Side-chain replacements in a minibinder against a GCN5-related N-acetyltransferase

The surface this binder covers is made of one face of a helix, the loop that follows it, and neighbouring strands and loops. The target is a GCN5-related N-acetyltransferase from Actinomycetes, and the binder is an 84-residue miniprotein. All structures and binding outcomes here are computed, not measured.

Target sequence: MSFSLRPAGPQDIDFLTDMLVEASDWQGVKSGGLPQQDRRVTVLADPKVAGYIDGWLRDGDAGVVAVDSEHRPIGASWTRLFTKDAPAFGFVSPEVPELAIGIVKSWRGKGIGRRLLREVVTMTGLAGYDRLSLSVDVDNPAKQLYASEGFEVIETRPTAVTMLKTL

Starting binder: NRLFNFRFLGFEFEVVEESEDSRTIYIRRRRRRISASKIRKMIRYKKSWFGFDDDDDVSVDVDVVDDDDDGDGDEYEFVVKIRR

Backbone model:
């Protein structure tokens, strides 16, 4: 299986939005079986979900896109800085970027998520940040991936945890 | 000149000159200071984002842009030459 990683640019906003939908509705329960366009509208109706992508590419945003051998996007990881007044689900502080990852459904389970995670973790550390956070549902298998890559739970909520990695 | 521009964590990268074996990159970063050493490490880590192969042996010269006018104290600028 062949794929490569490139930086995400402003032109990637539609693909990253699709990846946010995949990440946010990873079990498919929020959409209730709706067609793809209606699923996107339903998931993004939550302003805290939409906040992960609104205005891509803000100053301070970063992203990595995985592409196949024909340069088609198959996954992405990205980070954003939030504020106390407009926090995301995994907010720690304005100096701690918060991570999102999404994989095209047919490309899951092939190691792409780990590659995307490692790339954005490495680049964020080289950019001078000392911590990186995320939110993950308690039942999401991705929690094991994050733990194996050195993220630790720092806050527990009824359905999700906040995890943090020192860079 | 072909220009490859991208932005990442407050960085803006612009290829301003290229030849068969070299690139000159203008780098600007807003709001967060970074050392020349970190710039070199970033470039050496992902040479493929700057038009080289990750296996290439390159020299990376980072010059801090001196500016007598400190009009924007939260903007940091560099000129980087990468040579294969």
């Amino acid at each position: 299986m062949s794929f490569s990683l490139r930086p995400a640019g402003p032109q990637d906003i539609d693909f990253l939005t699709d990846m946010l939908v995949e990440a946010s509705d990873w079990q498919g329960v929020k959409s209730g079986g709706l067609p793809q366009q209606d699923r996107r509208v339903t998931v993004l109706a939550d302003p805290k979900v939409a906040g992960y992508i609104d205005g891509w590419l803000r100053d301070g945003d970063a992203g990595v896109v995985a592409v196949d051998s024909e340069h088609r996007p198959i996954g992405a990881s990205w980070t954003r800085l939030f504020t106390k007044d407009a926090p995301a689900f995994g907010f720690v502080s304005p100096e701690v970027p918060e991570l999102a990852i999404g994989i095209v459904k047919s490309w899951r389970g092939k190691g792409i998520g780990r590659r995307l995670l490692r790339e954005v973790v490495t680049m964020t550390g080289l950019a001078g940040y000392d911590r990186l956070s995320l939110s993950v549902d308690v039942d999401n298998p991705a929690k094991q991936l994050y733990a194996s890559e050195g993220f630790e739970v720092i806050e527990t909520r009824p359905t999700a945890v906040t995890m943090l990695k020192t860079l | 000149n072909r220009l490859f521009n991208f932005r990442f964590l407050g960085f803006e990268f612009e290829v301003v000159e290229e030849s068969e074996d070299s690139r000159t990159i203008y780098i600007r970063r807003r709001r967060r200071r970074i050392s020349a050493s970190k710039i070199r490490k970033m470039i050496r880590y992902k040479k493929s984002w700057f038009g080289f192969d990750d296996d290439d042996d390159v020299s990376v010269d980072v010059d801090v842009v001196d500016d007598d006018d400190d009009g924007d104290g939260d903007e940091y600028e560099f000129v980087v030459k990468i040579r294969r």

Initially, the binder's first strand and adjoining loop lie across target Pro7 and the stretch from Leu57 to Val64, while its helix runs along target Glu119 to Ala127. Each candidate is built on the incumbent, the best design so far, and compared with it.

Variant Lys38Met is predicted to be a compromised binder, so it is dropped. This binder helix position only grazes the target, at Gly125 and Leu126 with lysine and at Leu126 and Gly128 with methionine. The greasier side chain apparently finds little to bury, and binder Phe11 loses contact with target Ala127.

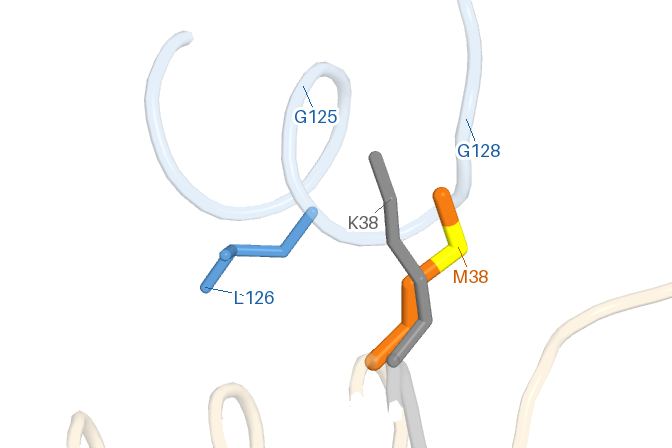
Lys38Met near target Gly125, Leu126 and Gly128, with the old side chain gray, the new one orange and target residues blue. Only one of the repeated predictions is pictured each time, with dashes for its possible hydrogen bonds; the discussion ignores those that don't recur across predictions.

If you make Leu9Phe, predicted binding goes up, and this becomes the incumbent. Both versions of this binder loop residue form a backbone hydrogen bond with target Asp61 and nestle against Ala62, Thr124, Ala127 and Tyr129. Since the partners are the same, the larger ring probably fills this mostly nonpolar hollow better, despite some lost contacts elsewhere.

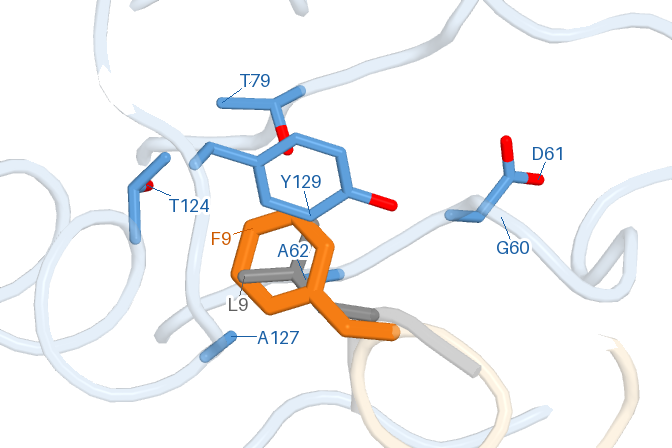
Leu9Phe among target Asp61, Ala62, Thr124, Ala127 and Tyr129.

Predicted affinity after Arg32Asn is reduced, and arginine stays. From a binder loop, it forms a salt bridge with target Glu95, hydrogen bonds to the Gly128 backbone and leans on Tyr129. Asparagine merely brushes Tyr129, presumably because it is too short to reach the rest.

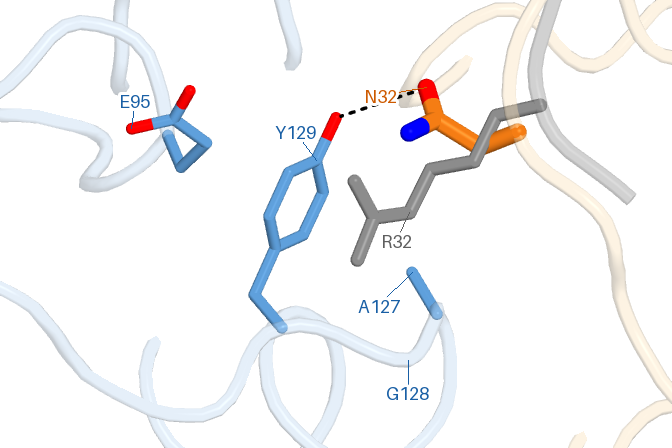
Arg32Asn with target Glu95, Gly128 and Tyr129.

Variant Arg7Met models as a weaker binder and is set aside. Methionine in the binder's first strand rests against target Leu57 but cannot supply arginine's hydrogen bond to that residue's backbone. Polar links from binder Arg29, Arg31 and Lys38 also disappear, so the cost may be spread across the interface.

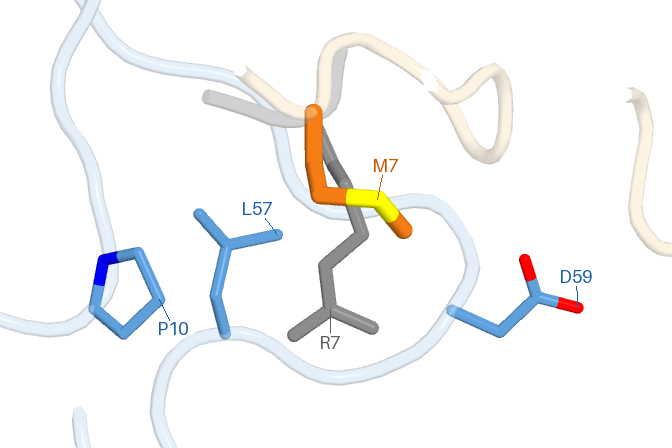
Arg7Met beside target Leu57 and Asp59.

With Phe6Tyr, binding is predicted to fall sharply, so the incumbent stands. Either ring on the binder's first strand sits against target Pro7, and the local contacts do not explain so large a drop. Farther off, binder Arg29 and Lys38 lose hydrogen bonds to the target backbone, while Arg32 gains one.

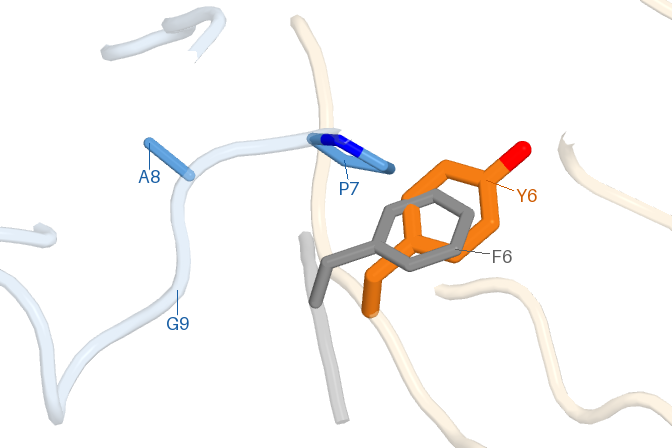
Phe6Tyr next to target Pro7, Ala8 and Gly9.

After Asn5Asp+Phe6Tyr+Tyr45Arg, computed affinity is greatly reduced, and the set is discarded. Binder position 5 gives up a faint touch on target Gly9 to Gln11, while position 6 stays on Pro7. On the binder helix, Arg45 hydrogen bonds to target Thr122 but loses tyrosine's hydrogen bond to Glu119 and its contact with Met123. Phe6Tyr is very costly alone, so the other replacements cannot be judged here.

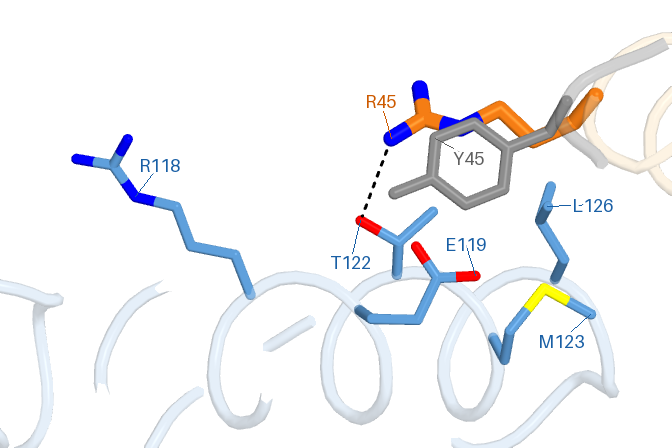
Tyr45Arg facing target Glu119, Thr122, Met123 and Leu126.

Variant Lys46Glu is expected to bind about as well as the incumbent, which is retained. This binder helix residue trades a salt bridge with target Glu119 for a like charge nearby, while gaining contact with Met123. Either the bridge is worth little, or other gains offset it, such as a hydrogen bond from binder Trp49 to the target's Leu5 backbone.

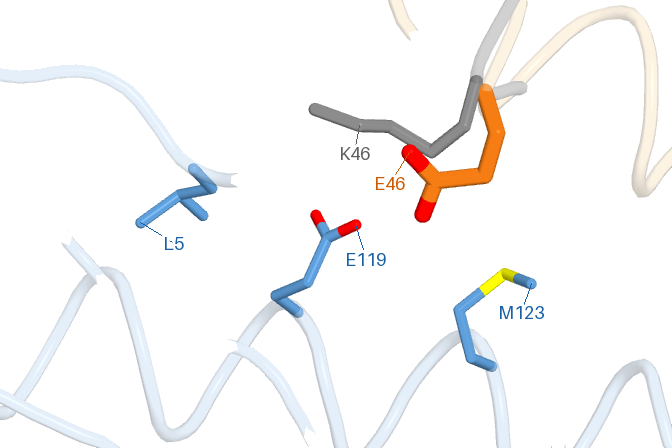
Lys46Glu near target Leu5, Glu119 and Met123.

If you make Phe6Tyr+Arg32Glu+Lys46Ile, predicted binding drops steeply, and none of these is kept. The original residues engage target Pro7, the Glu95, Gly128 and Tyr129 patch, and Glu119, respectively. Binder Glu32 might repel target Glu95, but the complex cannot be modelled reliably, so there are no new contacts to read and no way to divide the blame.

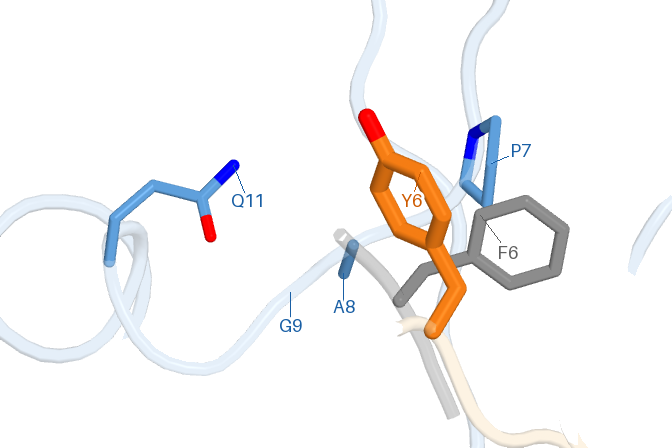
Phe6Tyr with target Pro7, Ala8, Gly9 and Gln11.

Modelled affinity after Phe11Ile is improved, making this the incumbent. Isoleucine in the binder's second strand has only a glancing contact with target Ala127, where phenylalanine sat firmly. However, binder Phe9 now also reaches target Thr79 and Pro97, and binder Arg7 regains contact with target Leu57. The smaller, strand-friendly side chain may let its neighbours settle better, even though binder Arg30 loses a salt bridge with target Asp59.

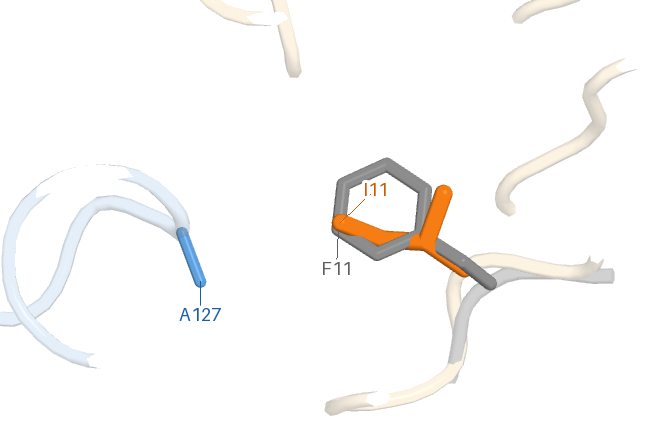
Phe11Ile beside target Ala127.

Variant Trp49Phe is predicted to bind less well and is not adopted. Phenylalanine on the binder helix still covers target Arg6, Pro7, Val64 and Met123, but loses the Glu119 contact and the hydrogen bond to the Leu5 backbone. Tryptophan's size and ring NH both seem useful here. Binder Phe9 also slips away from target Thr79 and Pro97.

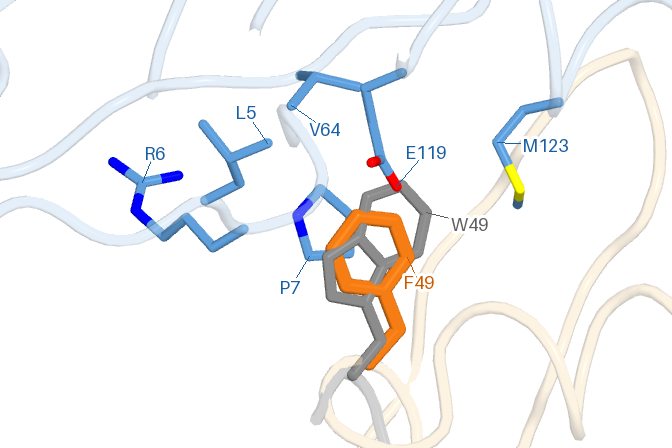
Trp49Phe among target Leu5, Arg6, Pro7, Val64, Glu119 and Met123.

With Gly10Asn, expected binding goes down, so glycine remains. This binder loop residue originally just skims target Asp59 and Asp61. Asparagine adds a hydrogen bond to the target's Gly60 backbone, but binder Arg29 loses its own to target Ala127. A side chain here may disturb the loop's fit more than the new bond repays.

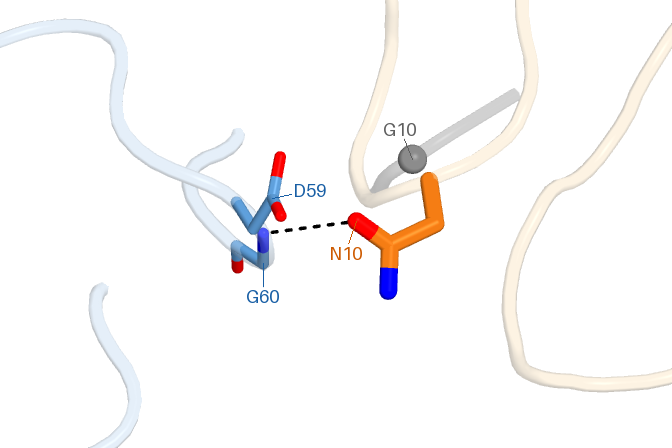
Gly10Asn beside target Asp59 and Gly60.

Predicted affinity after Arg32Tyr is severely reduced, and the incumbent is unchanged. Tyrosine lies against target Leu81, abandoning arginine's hydrogen bond to the Gly128 backbone and its contact with Tyr129. As with asparagine, losing hold of this target loop is the likely problem.

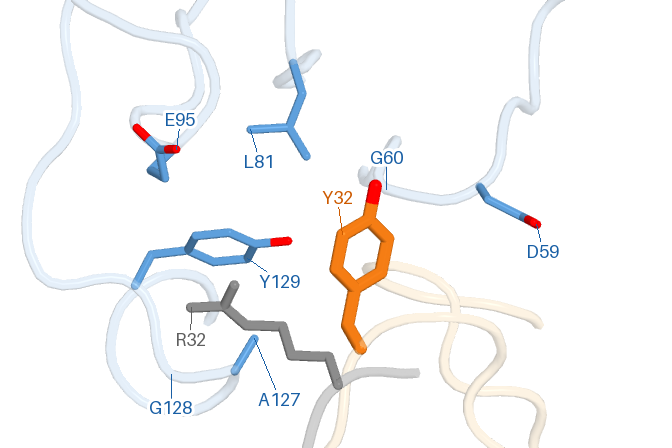
Arg32Tyr with target Leu81, Glu95, Gly128 and Tyr129.

Variant Lys46Ile comes out as a badly compromised binder in the prediction and is rejected. Lysine lies along target Glu119 and pairs with its charge, whereas isoleucine yields no trustworthy placement of the binder. The lost salt bridge is an unlikely full explanation, since glutamate is tolerated. Perhaps a branched, nonpolar side chain suits this helix position poorly.

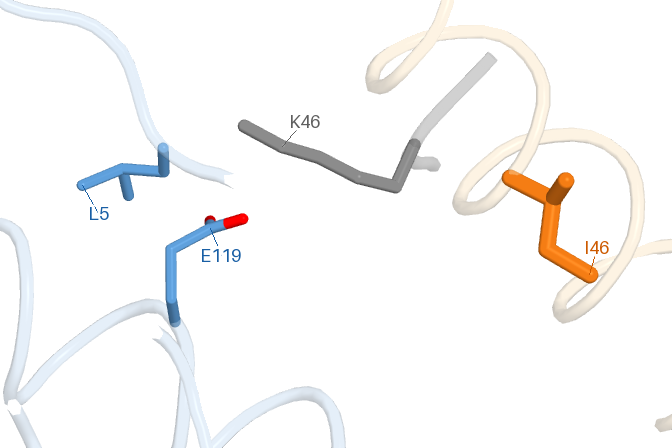
Lys46Ile near target Leu5 and Glu119.

If you make Phe8Tyr+Arg32Lys+Tyr45His, modelled binding rises, and all three enter the incumbent. Tyr8, in the binder's first strand, keeps the contacts with target Ala62, Gly63, Val64 and Met123. Binder Lys32 preserves the hold on target Gly128 and Tyr129, now nestling against Gly128 as well. Binder His45 retains the hydrogen bond to target Glu119 and the contacts with Thr122 and Met123. Binder Phe9 additionally reaches target Gly60. Each replacement preserves its predecessor's role, but none can be credited individually.

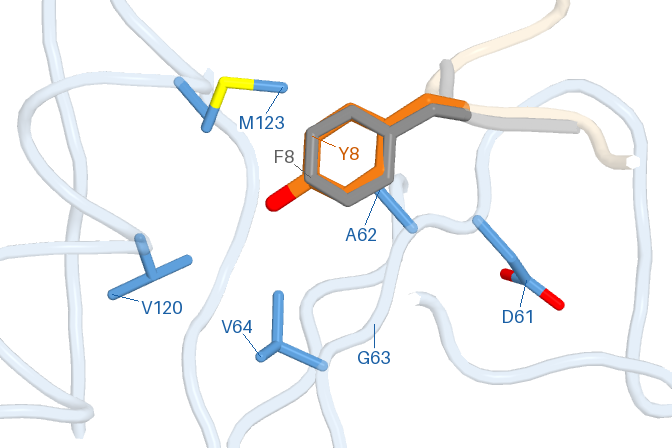
Phe8Tyr against target Ala62, Gly63, Val64 and Met123.

Computed affinity after Gly10Tyr is reduced, so it is not carried forward. Tyrosine hydrogen bonds to target Thr79 and touches Gly60, Ala62, Ala127 and Tyr129, but glycine's backbone hydrogen bond with Asp59 goes and the binder shifts. Binder Tyr8 moves from target Ala62 and Gly63 toward Pro7 and Glu119. The new ring seems to intrude on the hollow used by binder Phe9.

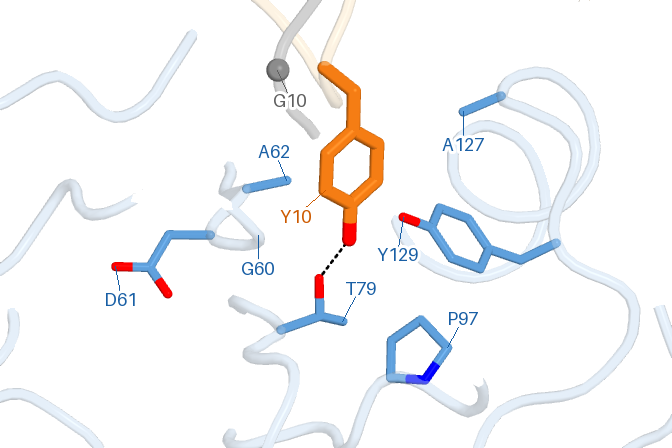
Gly10Tyr among target Gly60, Ala62, Thr79, Ala127 and Tyr129.

The best design overall carries Phe8Tyr+Leu9Phe+Phe11Ile+Arg32Lys+Tyr45His. It is predicted to bind far better than the start, with a confidently modelled interface.

Final binder: NRLFNFRYFGIEFEVVEESEDSRTIYIRRRRKRISASKIRKMIRHKKSWFGFDDDDDVSVDVDVVDDDDDGDGDEYEFVVKIRR

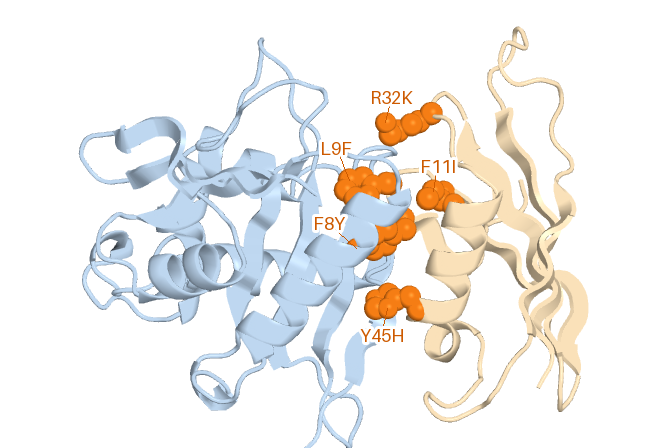
The whole final complex, with the target pale blue, the binder pale orange and side chains that differ from the start as orange spheres.

For this target, the predictions favor an aromatic core: phenylalanine at binder position 9 in the hollow around target Ala62, Thr124, Ala127 and Tyr129, a ring at 8 over target Val64 and Met123, and tryptophan at 49 reaching the target's Leu5 backbone. Beside that core, they favor glycine at 10 and isoleucine over phenylalanine at 11.

Around it, they favor hydrogen-bonding side chains: arginine at binder position 7 for the target's Leu57 backbone, lysine or arginine at 32 for its Gly128 backbone, and histidine or tyrosine at 45 for its Glu119. Binder position 46 accepts lysine or glutamate. The predictions count most heavily against tyrosine at 6 or 32 and isoleucine at 46, and also against methionine at 7 or 38, asparagine at 32, and asparagine or tyrosine at 10.